Q: The target is the mobilisation protein MobC from Bacillota.

Target sequence: MENRTEKITFRVTPSELKIIENKAKESNIKVSEYVRQSSLGKDIIVIRDLEELVKEVNAIGRNLNQLAILCHQGKITCLKLDYVENKLDKVWQSLNLLVIKTKRKRN

Starting binder: SKTEKAIRRVERLIRMLQRIAKVLGKIIKKEKDPKIKKILIRVLSLVLKIIEGFKELKELLEEIREEERRRSGGSSSSNN

A: All structures and binding effects discussed here are predictions, not measurements.

Q: The first mutant is I50W/E56I. Binder Ile50 sits against MobC's Leu88, Val91 and Trp92, while binder Glu56 touches Val99 and forms a salt bridge with Lys103. What happens?

A: Predicted affinity decreases sharply, and no reliable binding pose emerges. Tryptophan may be too large for that hydrophobic patch, and isoleucine cannot keep the salt bridge. The starting design remains the baseline.

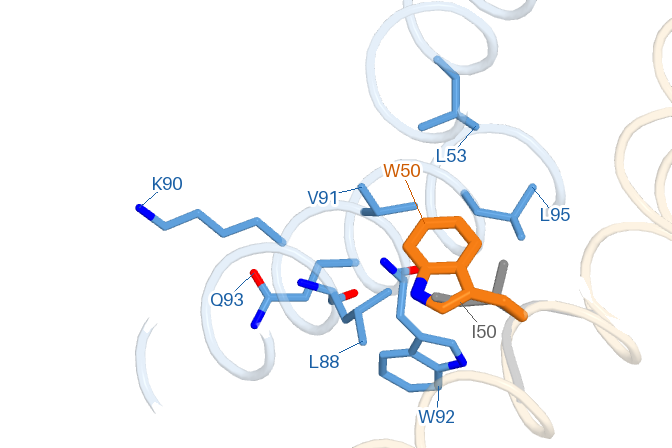
I50W overlaid on the baseline pose near target Leu88, Val91 and Trp92, with the old side chain gray, the new one orange and target residues blue. Throughout, dashed lines are the polar contacts of just the one model drawn; the description keeps to bonds found in a majority of the models.

Q: What about E56D/L60V? It changes the same glutamate along with binder Leu60, which rests on target Thr102, Lys103 and Arg106.

A: There is a large decrease in predicted affinity. The binder's placement is uncertain, but both edits shorten a side chain while keeping its character, so reach may matter here.

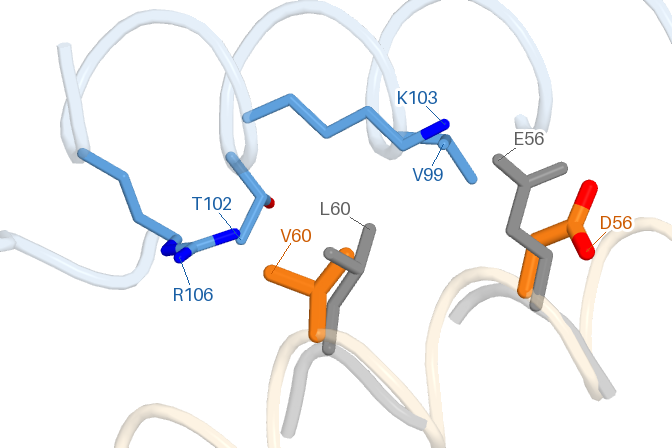
E56D and L60V beside target Val99, Thr102, Lys103 and Arg106.

Q: In K2A/E63Y, binder Lys2 only grazes target Ile47, and binder Glu63 pairs with the charge of target Arg106. How does it fare?

A: Predicted affinity is essentially unchanged, and the baseline stays. The new Tyr63 lies against Arg106, perhaps making up for the lost salt bridge.

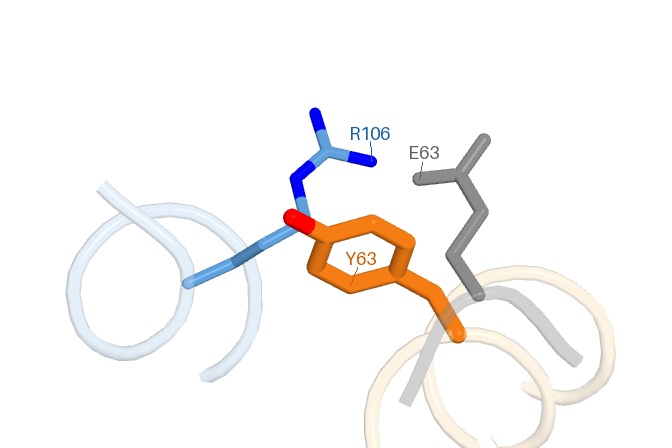
E63Y next to target Arg106.

Q: And R42A/E67K? Binder Arg42 forms a salt bridge with target Glu85, whereas binder Glu67 has no consistent partner.

A: Predicted affinity decreases, with no dependable pose. Losing the charge pair with Glu85 is a plausible cause, though the charge reversal at position 67 could contribute.

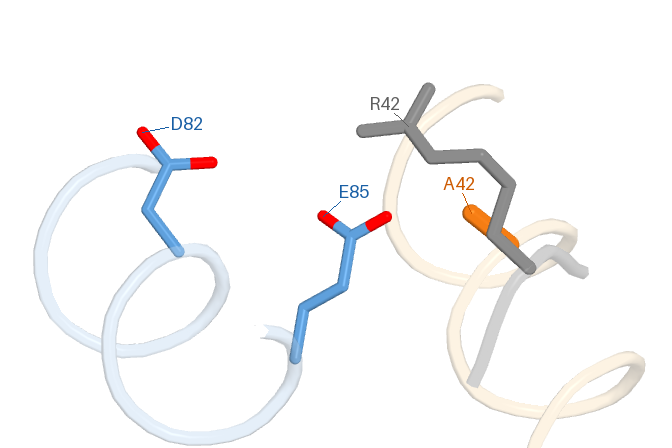
R42A near target Asp82 and Glu85.

Q: Next is K2E/I27L/K49M/N79S. In the binder, Lys2 brushes target Ile47, Ile27 meets target Ala68 and Cys71, Lys49 lies along target Trp92, and Asn79 has no lasting contact.

A: This mutant decreases predicted affinity. Its geometry is unresolved, and the effects of the four edits cannot be separated.

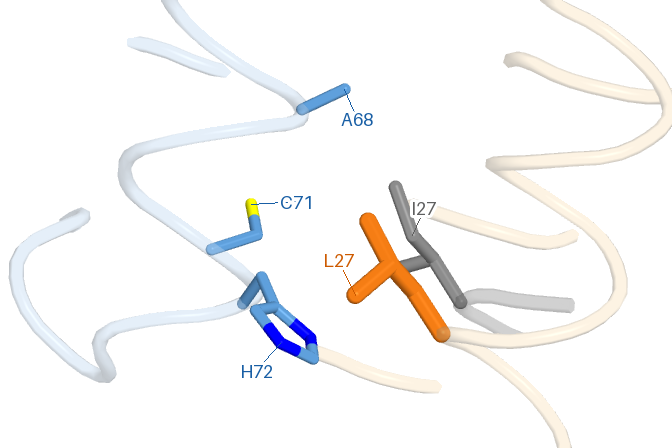
I27L beside target Ala68, Cys71 and His72.

Q: What does I39M/N79Q do? Binder Ile39 touches target Cys78 and Leu81, and Asn79 is in a binder loop without a steady partner.

A: Predicted affinity increases, and both edits enter the baseline. Met39 keeps those contacts and also reaches target Asp82, while Gln79 stays unengaged. Elsewhere, binder Arg9 gains a salt bridge to target Glu51. The longer, flexible methionine probably fits this surface better, although it is not tested alone.

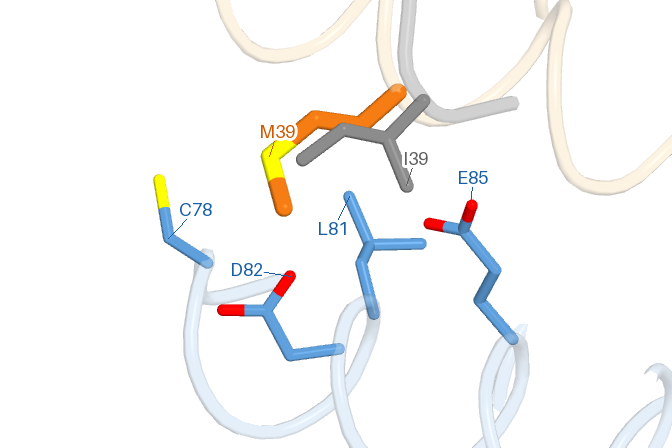
I39M among target Cys78, Leu81, Asp82 and Glu85.

Q: How about L13F/G53V? Leu13, on the binder's first helix, contacts target Val54 and Val57. Gly53, on its second, skims target Trp92, Leu95 and Val99.

A: Predicted affinity decreases steeply, and the binder cannot be placed with confidence. Both edits add bulk, which may hold the helices away from the target.

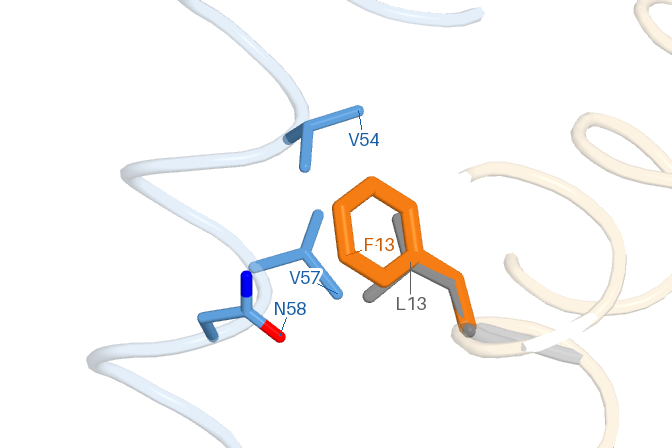
L13F superimposed on the baseline pose near target Val54, Val57 and Asn58.

Q: In M16F/L60E, binder Met16 lightly touches target Val57, Asn58 and Gly61, and binder Leu60 lies by target Thr102 and Lys103. What is the result?

A: A decrease in predicted affinity. Phe16 settles against Val57 and Gly61, and Glu60 forms a salt bridge with target Arg106, but binder Glu63 loses its own bridge to that arginine. The mutant may simply trade one charge pair for another while giving up leucine's hydrophobic surface.

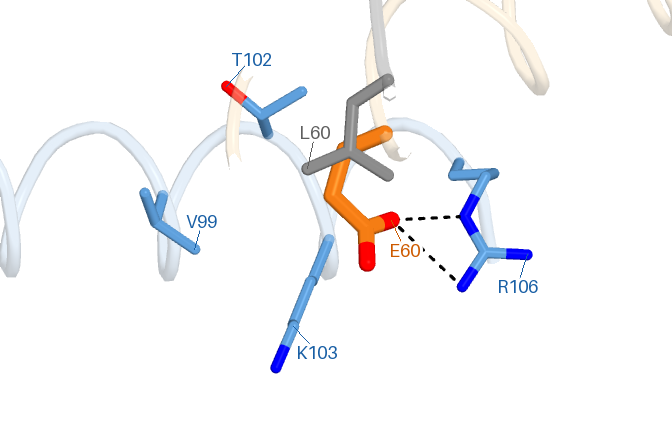
L60E with target Val99, Thr102, Lys103 and Arg106.

Q: Then comes L13W/I27F/V43Y/L60Q. Binder Leu13 meets target Val54 and Val57, Ile27 meets target Ala68 and Cys71, Val43 meets target Val84 and Glu85, and Leu60 meets target Thr102 and Lys103.

A: Predicted affinity decreases greatly, leaving no trustworthy pose. Three aromatic rings in place of smaller aliphatic groups could overcrowd the interface, but no single edit can be blamed.

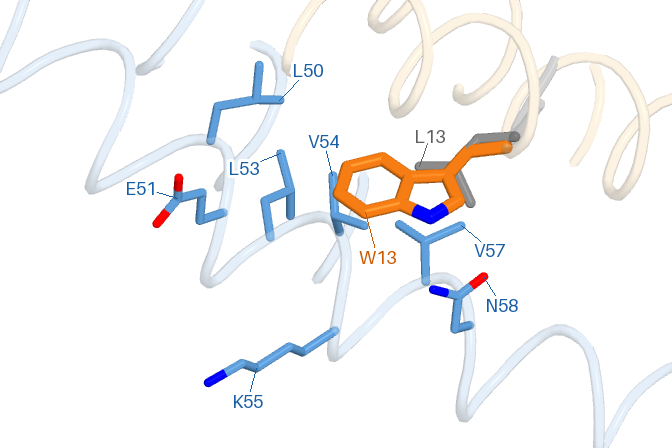
L13W laid over the baseline pose near target Val54, Val57 and Asn58.

Q: What of R9Y/K49Y/F54M/L61D? Binder Arg9 pairs with target Glu51, and Lys49 touches target Trp92. Binder Phe54 contacts target Leu53, Val57 and Leu95, and Leu61 just reaches target Leu50.

A: The decrease in predicted affinity is large, and the new contacts are uncertain. Removing a salt bridge and putting aspartate near a hydrophobic residue are both possible costs.

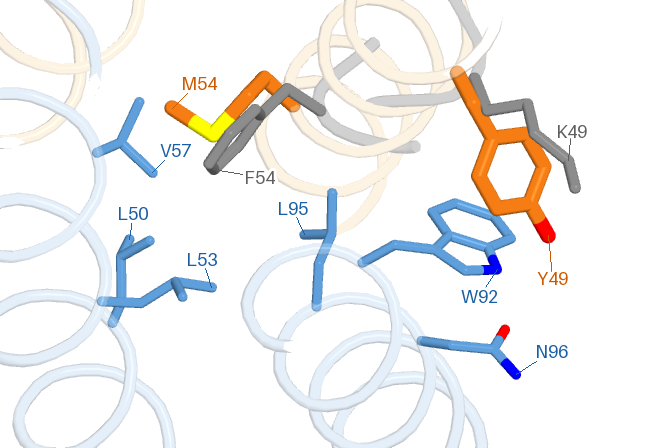
F54M and K49Y overlaid on the baseline pose near target Leu53, Val57, Trp92 and Leu95.

Q: P34E/M39I changes binder Pro34, which has no stable contact, and binder Met39, which touches target Cys78, Leu81 and Asp82. What follows?

A: Predicted affinity decreases. Glu34 finds no partner and Ile39 falls short of Asp82, although binder Glu67 gains a salt bridge to target Arg106. This fits a preference for methionine's reach, but replacing the proline may also matter.

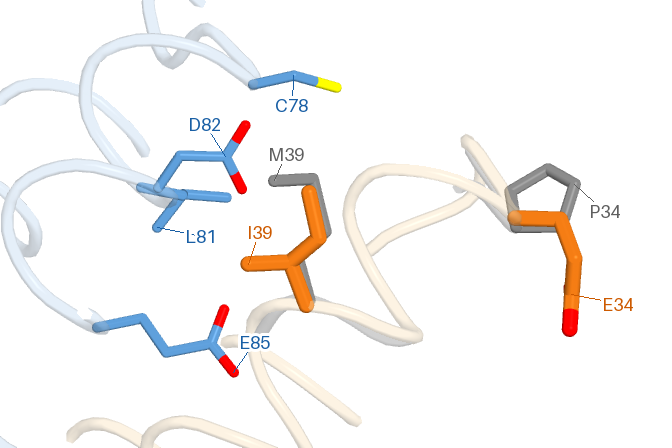
M39I and P34E with target Cys78, Leu81 and Asp82, with the baseline binder overlaid on the mutant's pose.

Q: And I50V/E56R? Binder Ile50 sits among target Leu88, Val91 and Trp92, and binder Glu56 contacts target Val99 and Lys103.

A: Predicted affinity decreases substantially, with no clear binding arrangement. Valine may underfill the patch, and arginine would face Lys103 with a like charge.

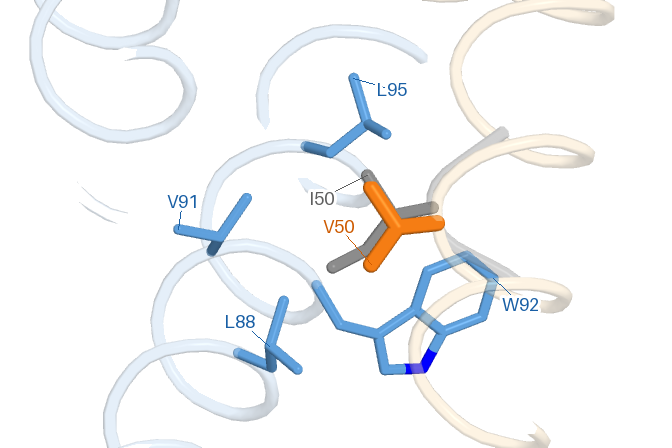
I50V near target Leu88, Val91, Trp92 and Leu95.

Q: T3D/I50A edits that same isoleucine together with binder Thr3, which grazes target Ile47. How does it compare?

A: Here too predicted affinity decreases sharply, and the pose is unreliable. Alanine would leave much of the hydrophobic patch uncovered, though the aspartate may carry its own penalty.

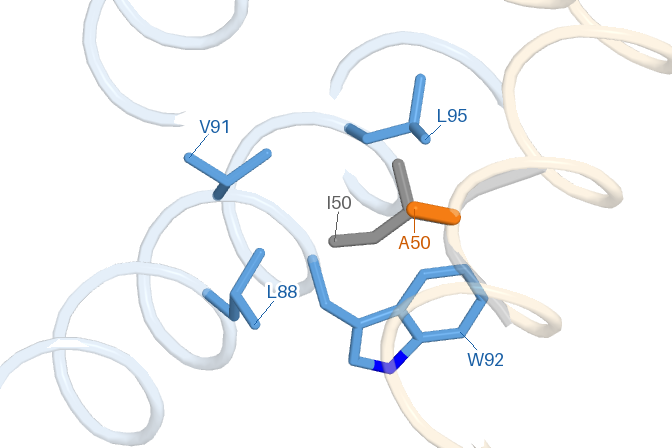
I50A placed on the baseline pose beside target Leu88, Val91, Trp92 and Leu95.

Q: Consider K49E/F54Y/E56M/L57E, all on the binder's second helix. Lys49 contacts target Trp92; Phe54, target Leu53, Val57 and Leu95; Glu56, target Val99 and Lys103; and Leu57, target Leu98 and Thr102.

A: A large decrease in predicted affinity results, without a well-defined complex. The edits probably bring polar groups onto a largely hydrophobic surface, and they remove the charge that pairs with Lys103.

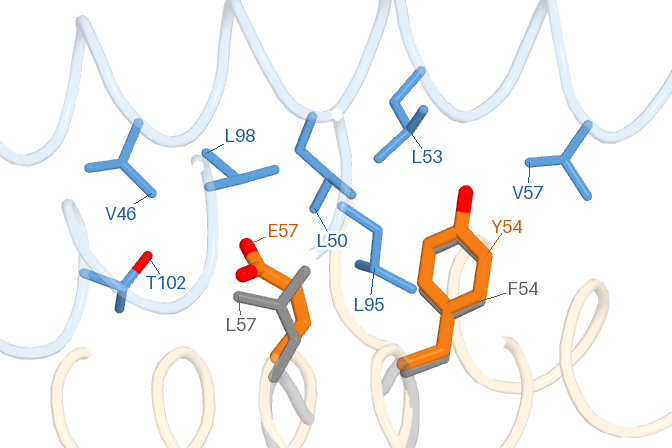
F54Y and L57E superimposed on the baseline pose near target Leu53, Val57, Leu95, Leu98 and Thr102.

Q: What about R15K/V23E? Binder Arg15 has no regular contact, and binder Val23 only brushes target Ala68.

A: Predicted affinity increases greatly, making this the baseline. Glu23 forms a hydrogen bond to target His72, while Lys15 has no steady partner. Binder Ile27 now also touches His72, binder Leu40 reaches target Cys71, and binder Glu67 pairs with target Arg106. A polar partner for the histidine may seat this end of the binder better, though the two edits are not separated.

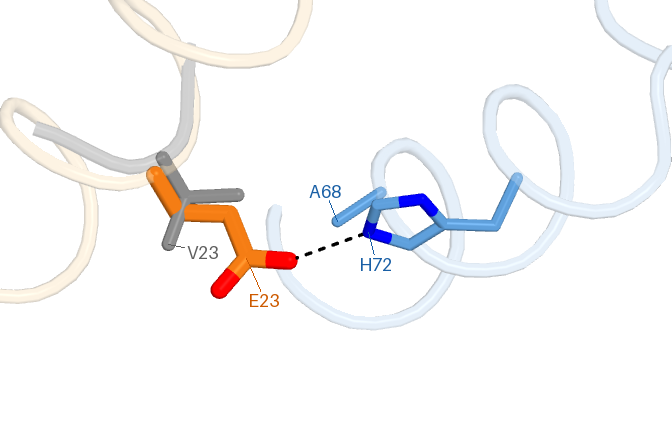
V23E beside target Ala68 and His72.

Q: Next is T3D/I27L. Binder Thr3 skims target Ile47, and binder Ile27 rests against target Ala68, Cys71 and His72.

A: Predicted affinity decreases steeply, and no convincing pose remains. Leucine's different branching may fit poorly, or aspartate may be unwelcome beside Ile47. Each edit also appears in an earlier unfavorable mutant, so either could be responsible.

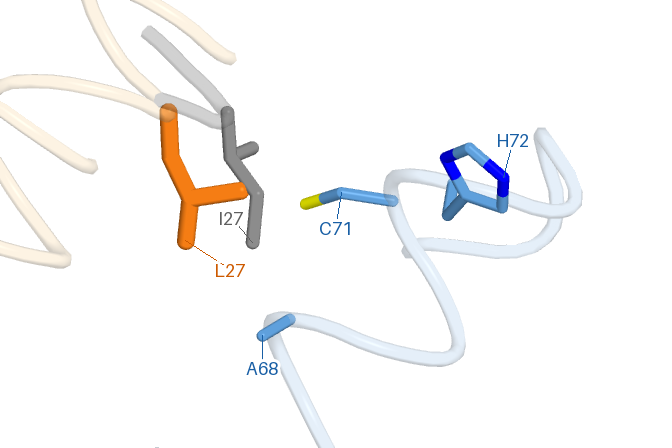
I27L with target Ala68, Cys71 and His72.

Q: In A6Q/M39I, binder Ala6 makes marginal contact with target Leu50, and binder Met39 spans target Cys78, Leu81 and Asp82. What happens?

A: Predicted affinity decreases by a wide margin. Gln6 leans on Leu50, but Ile39 loses Asp82, and binder Ile27, Val43 and Val47 lose contact with target His72, Leu88 and Leu64, respectively. Methionine again looks preferable, although the larger residue at position 6 could also shift the binder.

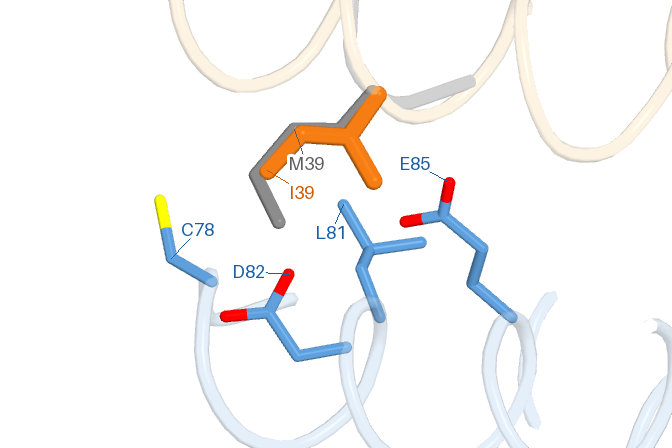
M39I near target Cys78, Leu81, Asp82 and Glu85.

Q: How does T3I/I20Q/F54L/E67R fare? Binder Thr3 grazes target Ile47, Ile20 touches target Gly61 and Leu64, Phe54 contacts target Leu53, Val57 and Leu95, and Glu67 forms a salt bridge with target Arg106.

A: Predicted affinity increases, and all four edits are kept. Gln20 retains the old contacts and adds hydrogen bonds to target Asn65 and the backbone of Gly61. Leu54 keeps only Leu95, while Ile3 and Arg67 make glancing contacts. The hydrogen bonds may outweigh the lost packing and salt bridge, but the gain belongs to the combination.

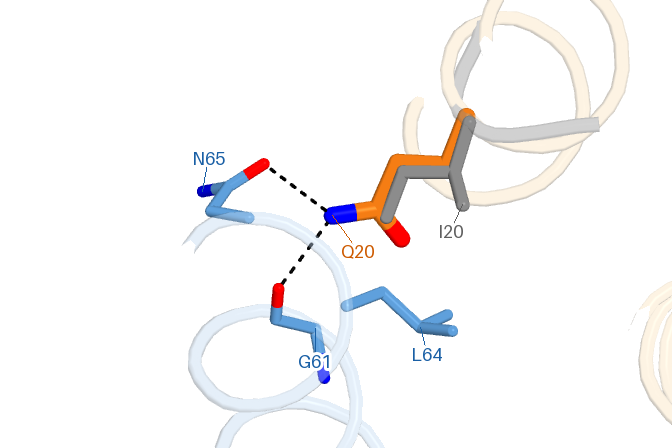
I20Q beside target Gly61, Leu64 and Asn65.

Q: Which design is best overall?

A: That last mutant, which carries T3I/R15K/I20Q/V23E/I39M/F54L/E67R/N79Q relative to the start. Its predicted affinity is far higher than the starting binder's, and its interface is modelled with confidence.

Final sequence: SKIEKAIRRVERLIKMLQRQAKELGKIIKKEKDPKIKKMLIRVLSLVLKIIEGLKELKELLEEIRERERRRSGGSSSSQN

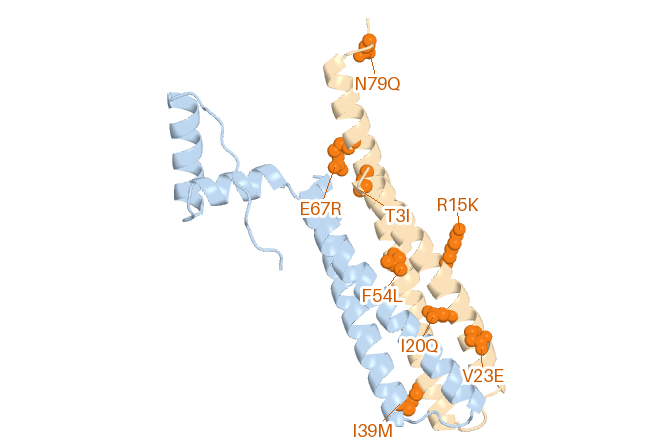
The final complex, with the target pale blue, the binder pale orange and side chains that differ from the start shown as orange spheres.

Q: So what does MobC want from a binder?

A: The predictions favor two helices presenting medium-sized hydrophobic side chains. On the binder's first helix, Val10, Leu13 and Leu17 cover target Leu50, Val54 and Val57, and Ile27 meets target Ala68 and Cys71. On the second, Met39 covers target Cys78 and Leu81, Ile50 fits among target Leu88, Val91 and Trp92, and Leu54, Leu57 and Leu60 continue the stripe.

Around that core, they favor matched polar partners: binder Arg42 for target Glu85, binder Glu56 for target Lys103, and binder Gln20 for target Gly61 and Asn65. Binder Glu23 near target His72 accompanies a large predicted gain, though its hydrogen bond is not among the final model's steady contacts. Binder position 63 appears more tolerant.

They disfavor mutants that put aromatics at binder position 13, resize Ile50, replace Ile27 or Leu60, return Met39 to isoleucine, add charge to the hydrophobic stripe, or disturb the salt bridges of Arg42 and Glu56. Because every mutant combines edits, these preferences for individual positions remain inferences.